Designing a minibinder against a PAAR domain-containing protein

How does a small helical protein hold on to a surface made of loops? That was the problem posed by this site on a PAAR domain-containing protein from Pseudomonadota. Its loops presented leucine, valine, isoleucine and methionine side chains, which favor burial, alongside polar backbone groups, which need hydrogen-bond partners once water is displaced.

The target sequence was: MPQKTIIRAGDKTSHGGTVLEGHPLVTLLGKPVAGVGHRVSCPQCGGNPVIAEGSASVTMLGVCVAVDGMKTSCGATLIGSAPAQTAAA

The 88-residue binder started as: QEHGPYSPEFVKTVLDNKERILSEFSSEDDRKNFLELYEIIKKAAEKVKDGNPEKYFEEIAEHVNDVDMFKVFAKTIDIVVEIIKENQ

Folding the sequences together gives this model.
Amino acid sequence: MPQKTIIRAGDKTSHGGTVLEGHPLVTLLGKPVAGVGHRVSCPQCGGNPVIAEGSASVTMLGVCVAVDGMKTSCGATLIGSAPAQTAAA
Amino acid sequence: QEHGPYSPEFVKTVLDNKERILSEFSSEDDRKNFLELYEIIKKAAEKVKDGNPEKYFEEIAEHVNDVDMFKVFAKTIDIVVEIIKENQ
């Protein structure tokens, strides 16, 4: 099974973009948790893309939470950075 | 900052309302995961009395970075917010 990491503000996309926002009250290791409708940047596509996919079973304060591998509205793939397997510090 | 999942008010509400929160989970797996989360929060709260809140956050975050645990954590946040609103 693929490893699933919670997406947070600051995480990158496969298009070189960045998750720009998340829920202001819910953080995971100091970064806001992000989900469907939260803004991302996309240098490749421009416009105003948002997170378009989220886990159907994980809702937090009205936000459908995104995990690693889910898509933005411009087709980019979200890349989770939370440290379960990648913690260098 | 008001009702964040690492605030003393959140922690107290979880600890005071174990059975009510547990009753909101119908899946056996979700109920088991909540009981694990509850014990983690309880142990972390005891450690915060020693003046190390950063260690509390690290312990919680490590256990809820998994999607199955985060699912339970997220619903607990929603339930706690509702409990706090009822008490206002």

All structures here were computed rather than measured, so every effect on binding should be read as a prediction.

In the starting model, helix 4 of the binder laid Phe70, Lys71, Ala74 and Ile77 across a nonpolar patch that included target Val58, Met60 and Leu61. Binder Ala61, on helix 3, met target Leu29, while Pro5 and Tyr6, in the binder's N-terminal loop, lay along target Leu25 to Thr27. Each variant was made from the best design so far, the parent, and compared with it. A substitution was carried forward only if the variant ranked higher.

1. Phe70Trp, on helix 4, ranked lower than the parent. The phenylalanine had nestled among target Ile6, Val33, Val58, Met60 and Val65, a wholly nonpolar cluster. Tryptophan is larger and carries a polar NH, so it may have fitted that space poorly, but the variant could not be placed reliably on the target.

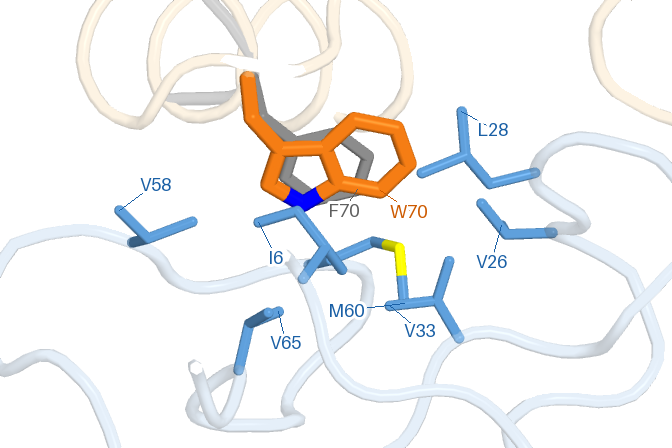
Phe70Trp is overlaid on the parent's pose near target Ile6, Val33, Val58, Met60 and Val65, with the old side chain gray, the new one orange and target residues blue. In every panel, a dashed line is a polar contact in that particular model; the description keeps to bonds found in a majority of the models.

2. Tyr6Phe, in the N-terminal loop, also ranked lower. The tyrosine had formed a hydrogen bond to the backbone of target Thr27, and phenylalanine keeps the ring while removing only the hydroxyl. No trustworthy complex emerged, but the result suggested that this polar link helped to locate the loop.

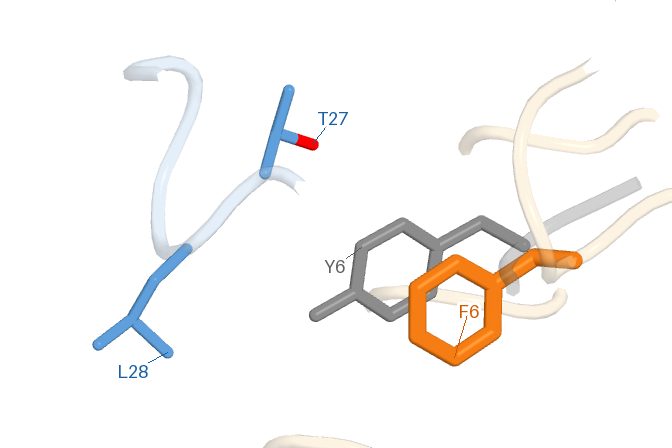
Tyr6Phe is shown beside target Thr27 and Leu28.

3. With Asp78Glu, on helix 4, the design ranked below the parent. The aspartate had hydrogen-bonded to the backbone of target Leu61. Glutamate has the same charge and one more methylene, which could have carried the carboxylate past its partner. That remained an inference, because the variant's binding geometry was uncertain.

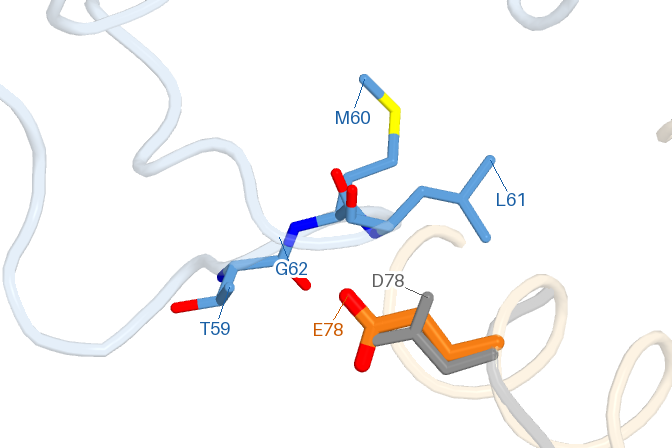
Asp78Glu is overlaid on the parent's pose beside target Thr59, Met60, Leu61 and Gly62.

4. Lys75His, on the same helix, ranked lower. The lysine had made no consistent contact with the target, and the variant gave no dependable pose, so contacts did not explain the result. Histidine's weaker preference for helices was one possible cause.

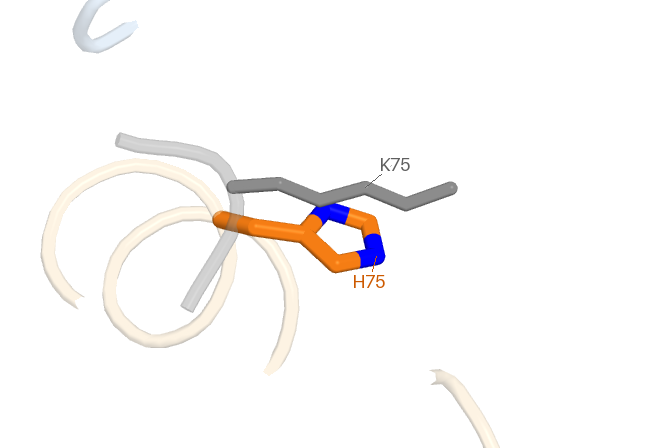
Lys75His is shown on the binder, with no target residue near enough to draw.

5. Ala74Leu lowered the ranking too. From helix 4, the alanine's methyl group had rested against target Met60. Leucine offers more nonpolar surface but needs room for it, and the helix may already have sat too close to the target. The modelled placement was too uncertain to confirm any crowding.

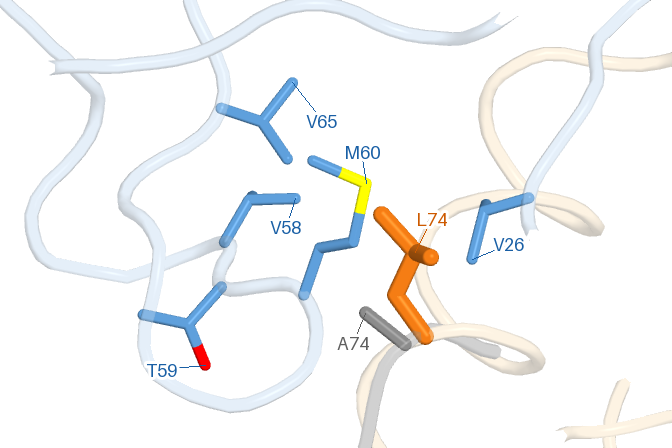
Ala74Leu appears with target Val26, Val58, Met60 and Val65.

6. Glu2Phe, in the N-terminal loop, ranked far higher and became the parent. The glutamate had found no regular partner, whereas the phenylalanine lay against target Leu25 and Leu61. An aromatic ring suits two leucines much better than a carboxylate does, and bridging them probably secured this end of the binder. Packing also appeared elsewhere, with binder Tyr6, Phe70 and Asp78 meeting target Thr27, Leu28 and Met60, respectively.

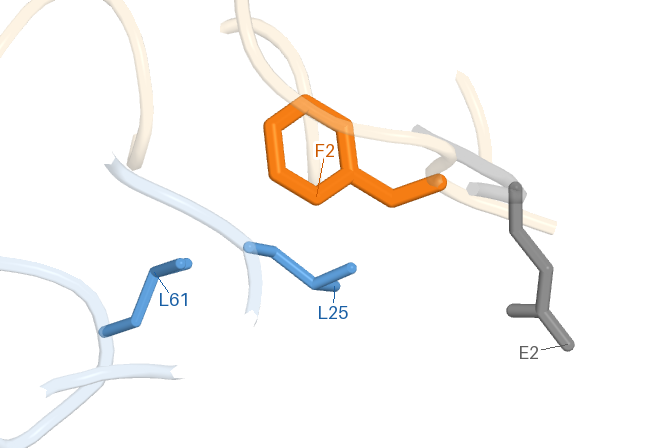
Glu2Phe is shown with target Leu25 and Leu61, the earlier binder overlaid on the new pose.

7. Ala61Ser, on helix 3, ranked lower than this new parent. The alanine had leaned on target Leu28, while the serine hydrogen-bonded to the backbone of target Leu29. Binder Phe57 gained contact with target Leu29 and Gly30, as did binder Asn65 with Leu29, but binder Tyr6 lost its packing against target Thr27. The additions apparently did not repay the lost packing and the cost of taking a hydroxyl out of water.

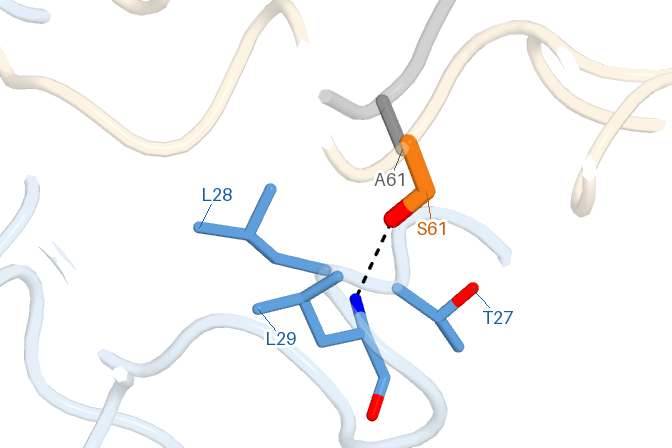
Ala61Ser is shown next to target Thr27, Leu28 and Leu29.

8. Asp66Leu, in the loop between helices 3 and 4, ranked far lower. The aspartate had had no stable contact, and the leucine only grazed target Ala84 and Gln85. Meanwhile binder Phe2, Ala61 and Val67 lost their packing against target Leu25, Leu28 and Lys4, respectively. In this parent, the leucine seemed to unsettle the interface while burying little of itself.

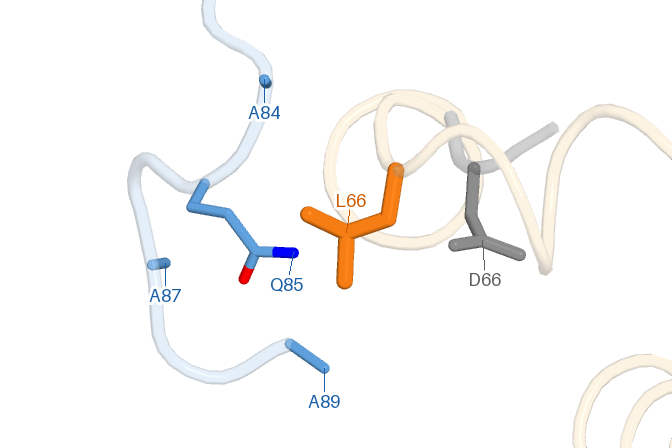
Asp66Leu appears with target Ala84, Gln85, Ala87 and Ala89.

9. Phe57Glu, on helix 3, ranked higher and was carried forward alongside Glu2Phe. The phenylalanine had not engaged the target consistently. The glutamate hydrogen-bonded to target Thr27 and to the backbone of Leu29 and Gly30, and also packed against Thr27 and Leu29. A carboxylate can accept hydrogen bonds from a hydroxyl and from backbone NH groups at once, which probably explained why a charged residue suited this uncharged loop.

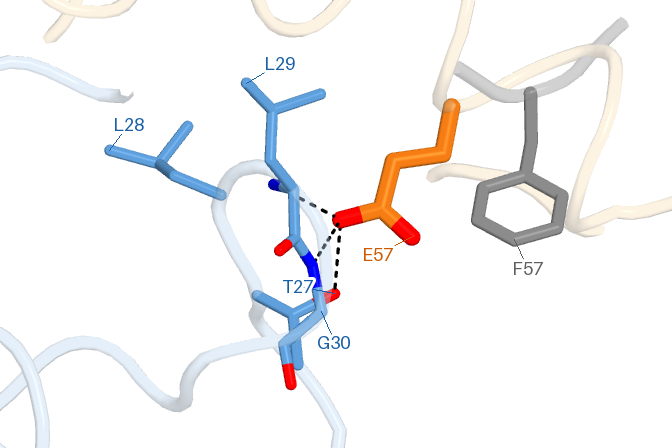
Phe57Glu is shown beside the target loop from Thr27 to Gly30.

10. Glu62Pro, also on helix 3, left the ranking essentially unchanged and was not kept. The glutamate had rested against target Thr86, whereas the proline only brushed target Leu29 and Gln85. Proline often disrupts a helix, so its tolerance here may have reflected a position near the helix end, where the original side chain contributed little.

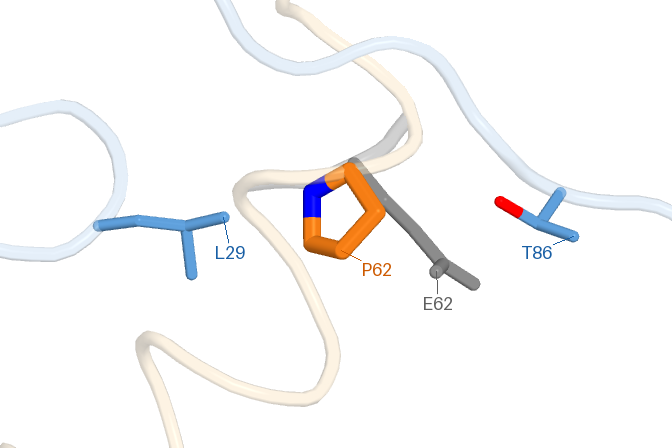
Glu62Pro is shown with target Leu29 and Thr86.

11. Lys71Trp, on helix 4, ranked far below the parent. The lysine had lain along target Ser57 and Val58. The tryptophan reached target Ser55, Val58, Val65 and Val67, but its neighbor on the binder, Phe70, lost contact with Val58. The bulky ring may have competed for that valine, spreading its own contacts at the expense of a well-seated residue.

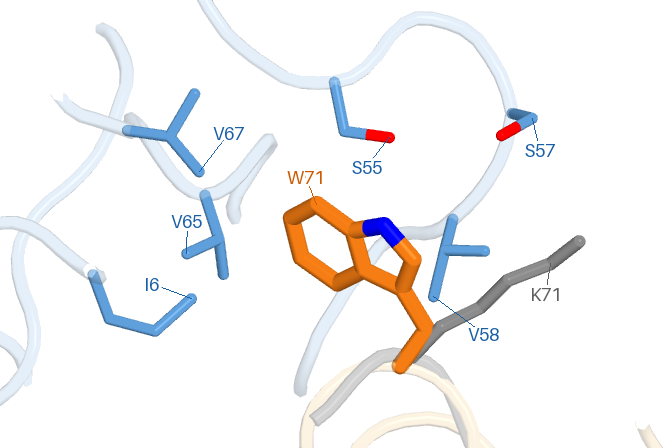
Lys71Trp appears among target Ser55, Ser57, Val58, Val65 and Val67.

12. Gly4Met, in the N-terminal loop, also ranked far lower. Methionine made only the same glancing contact with target Leu25 as glycine had. Elsewhere, binder Phe2 lost its packing against target Leu61, and binder Val67 against target Lys4. Glycine allows backbone shapes that other residues resist, and the loop may have depended on one.

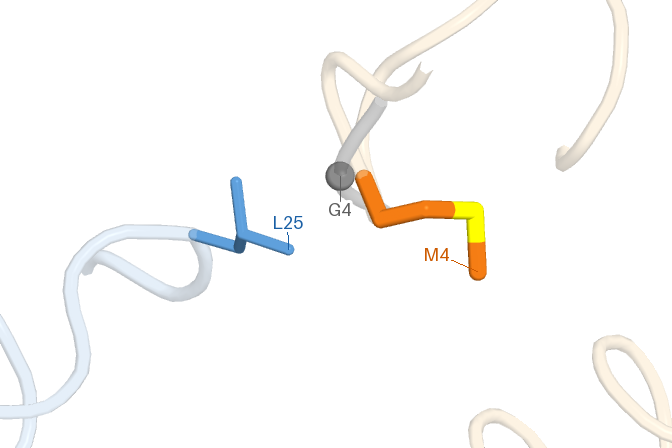
Gly4Met is shown next to target Leu25.

13. Glu57Gln, on helix 3, ranked lower. The glutamine retained hydrogen bonds to target Thr27 and the Gly30 backbone, but lost the bond to the Leu29 backbone and the packing against Thr27 and Leu29. These side chains are nearly the same size, and the amide replaces an accepting oxygen with a donor while removing the charge. The comparison suggested that this target loop preferred the full carboxylate.

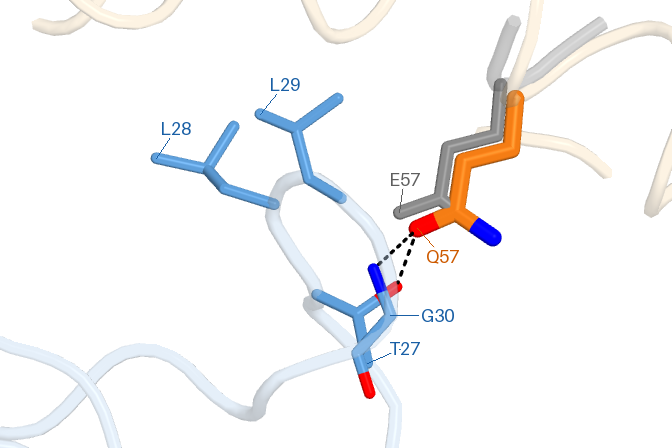
Glu57Gln is shown with target Thr27, Leu28, Leu29 and Gly30.

14. Phe2Met sent the design far lower in the ranking. Where the phenylalanine had reached from the N-terminal loop to span target Leu25 and Leu61, methionine merely skimmed Leu25. Nonpolar character alone appeared insufficient, perhaps because a flexible chain could not cover the leucines as a broad, rigid ring did.

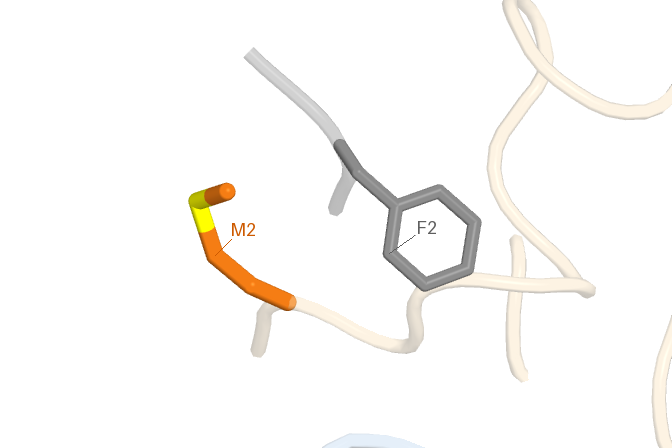
Phe2Met is shown with the earlier binder overlaid on the new pose and no target residue within drawing distance.

15. Lys71Ile, on helix 4, ranked lower. The isoleucine kept the contact with target Val58 but not with Ser57, although binder Asn65 gained packing against target Leu28. Since tryptophan had also ranked lower here, the position seemed to suit lysine's slender chain, which can lie against a valine while leaving its charged tip in water.

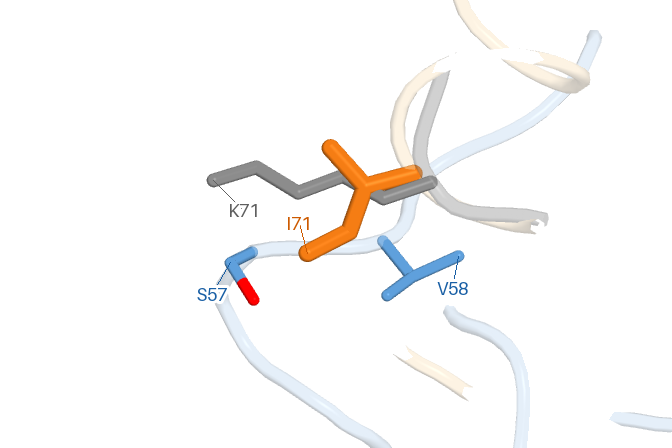
Lys71Ile appears beside target Ser57 and Val58.

16. Gly4Tyr ranked far lower than the parent. The tyrosine packed against target Leu25, which glycine had scarcely reached, so the contacts alone did not account for the drop. Together with the methionine result, it pointed to a need for glycine's backbone freedom in the binder's loop, whether or not a replacement found a partner.

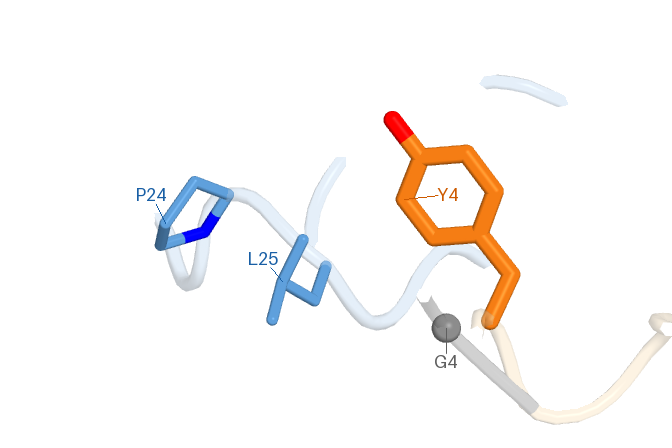
Gly4Tyr is shown with target Pro24 and Leu25.

17. With Asp78Phe, on helix 4, the variant ranked lower. The aspartate had both packed against target Met60 and hydrogen-bonded to the Leu61 backbone. The phenylalanine side chain could not form that bond and made only marginal contact with Leu61, though binder Phe70 gained target Val26. As with glutamate earlier, the likely lesson was that a short hydrogen-bond acceptor fitted here, despite the nonpolar neighbors.

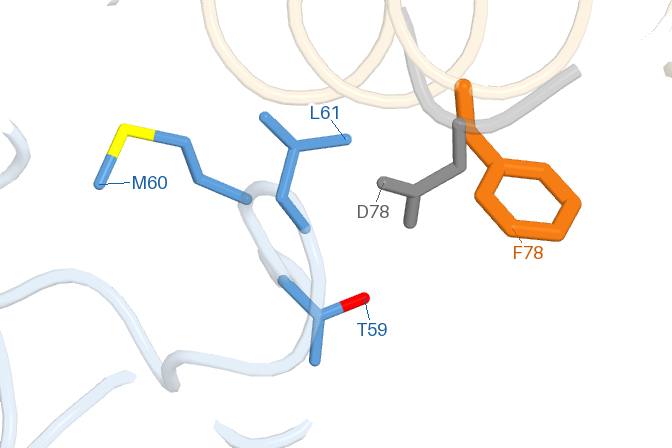
Asp78Phe is shown near target Thr59, Met60 and Leu61.

18. Asp66Leu, now made in the Glu2Phe/Phe57Glu parent, ranked higher and was kept. The aspartate had only brushed target Gln3 and Lys4, while the leucine settled against target Gln3, Thr5 and Ala84. Binder Glu62 gained a backbone-to-backbone hydrogen bond with target Gln85, and binder Asn65 met target Ala82, although binder Val67 lost its packing against target Lys4. The same substitution had ranked far lower in variant 8, and the two parents differed only by Phe57Glu. Perhaps that glutamate held the binder so that the leucine in the connecting loop could find a seat.

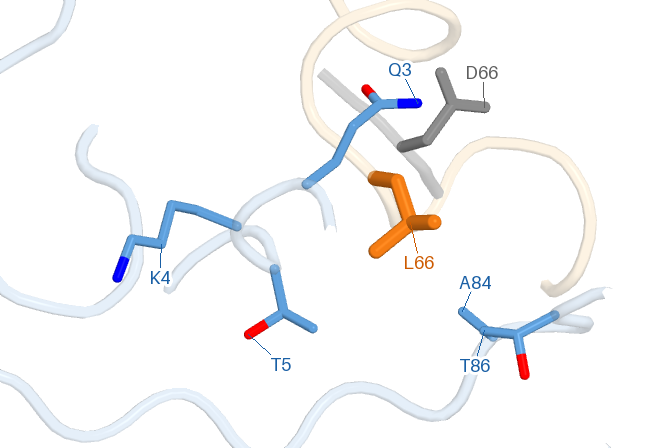
Asp66Leu appears with target Gln3, Lys4, Thr5, Ala84 and Thr86.

19. Pro5Gly, in the N-terminal loop, ranked far lower. The proline had rested on target Val26, whereas glycine kept no lasting contact, and binder Phe2 lost its hold on target Leu61. Exchanging the most constrained residue for the most flexible probably loosened the loop as well as removing a nonpolar surface.

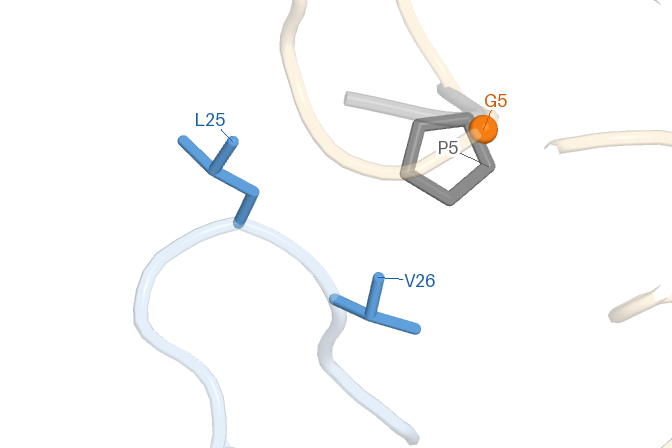
Pro5Gly is shown beside target Leu25 and Val26.

The best design overall was variant 18, Glu2Phe/Phe57Glu/Asp66Leu, which ranked far higher than the start and had a confidently predicted interface. Its sequence was: QFHGPYSPEFVKTVLDNKERILSEFSSEDDRKNFLELYEIIKKAAEKVKDGNPEKYEEEIAEHVNLVDMFKVFAKTIDIVVEIIKENQ

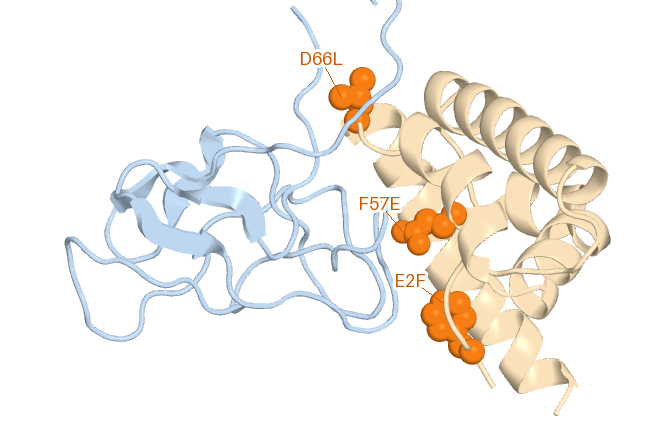
The final complex is shown with the target pale blue, the binder pale orange and the side chains changed by Glu2Phe/Phe57Glu/Asp66Leu as orange spheres.

So what did this target want from a binder? The predictions favored a closely fitted nonpolar center on helix 4. Binder Phe70 sat among target Ile6, Leu28, Val33, Val58, Met60 and Val65, supported by a small Ala74 and a slender Lys71. Binder Ile77, which was never varied, covered target Val26, Met60 and Leu61. In the N-terminal loop, the models preferred an aromatic ring at position 2 across target Leu25 and Leu61, with binder Gly4 and Pro5 probably setting the loop's shape.

Around that center, they favored polar groups matched to the target's backbone: the binder's Tyr6 hydroxyl at target Thr27, its short Asp78 carboxylate at target Leu61, and its Glu57 carboxylate at target Leu29 and Gly30. Binder Glu62, Asn65 and Val67 added backbone-to-backbone bonds with target Gln85, Ile6 and Lys4, respectively. Alanine was preferred to serine at binder position 61, and leucine at 66 was favored only with Glu57 present.

The predictions argued against extra bulk at binder positions 70, 71 and 74, against replacing Gly4 or Pro5, and against even conservative substitutions at Tyr6, Glu57 and Asp78. They favored new contacts that left the main anchors in place, with each substitution judged in the parent that would carry it.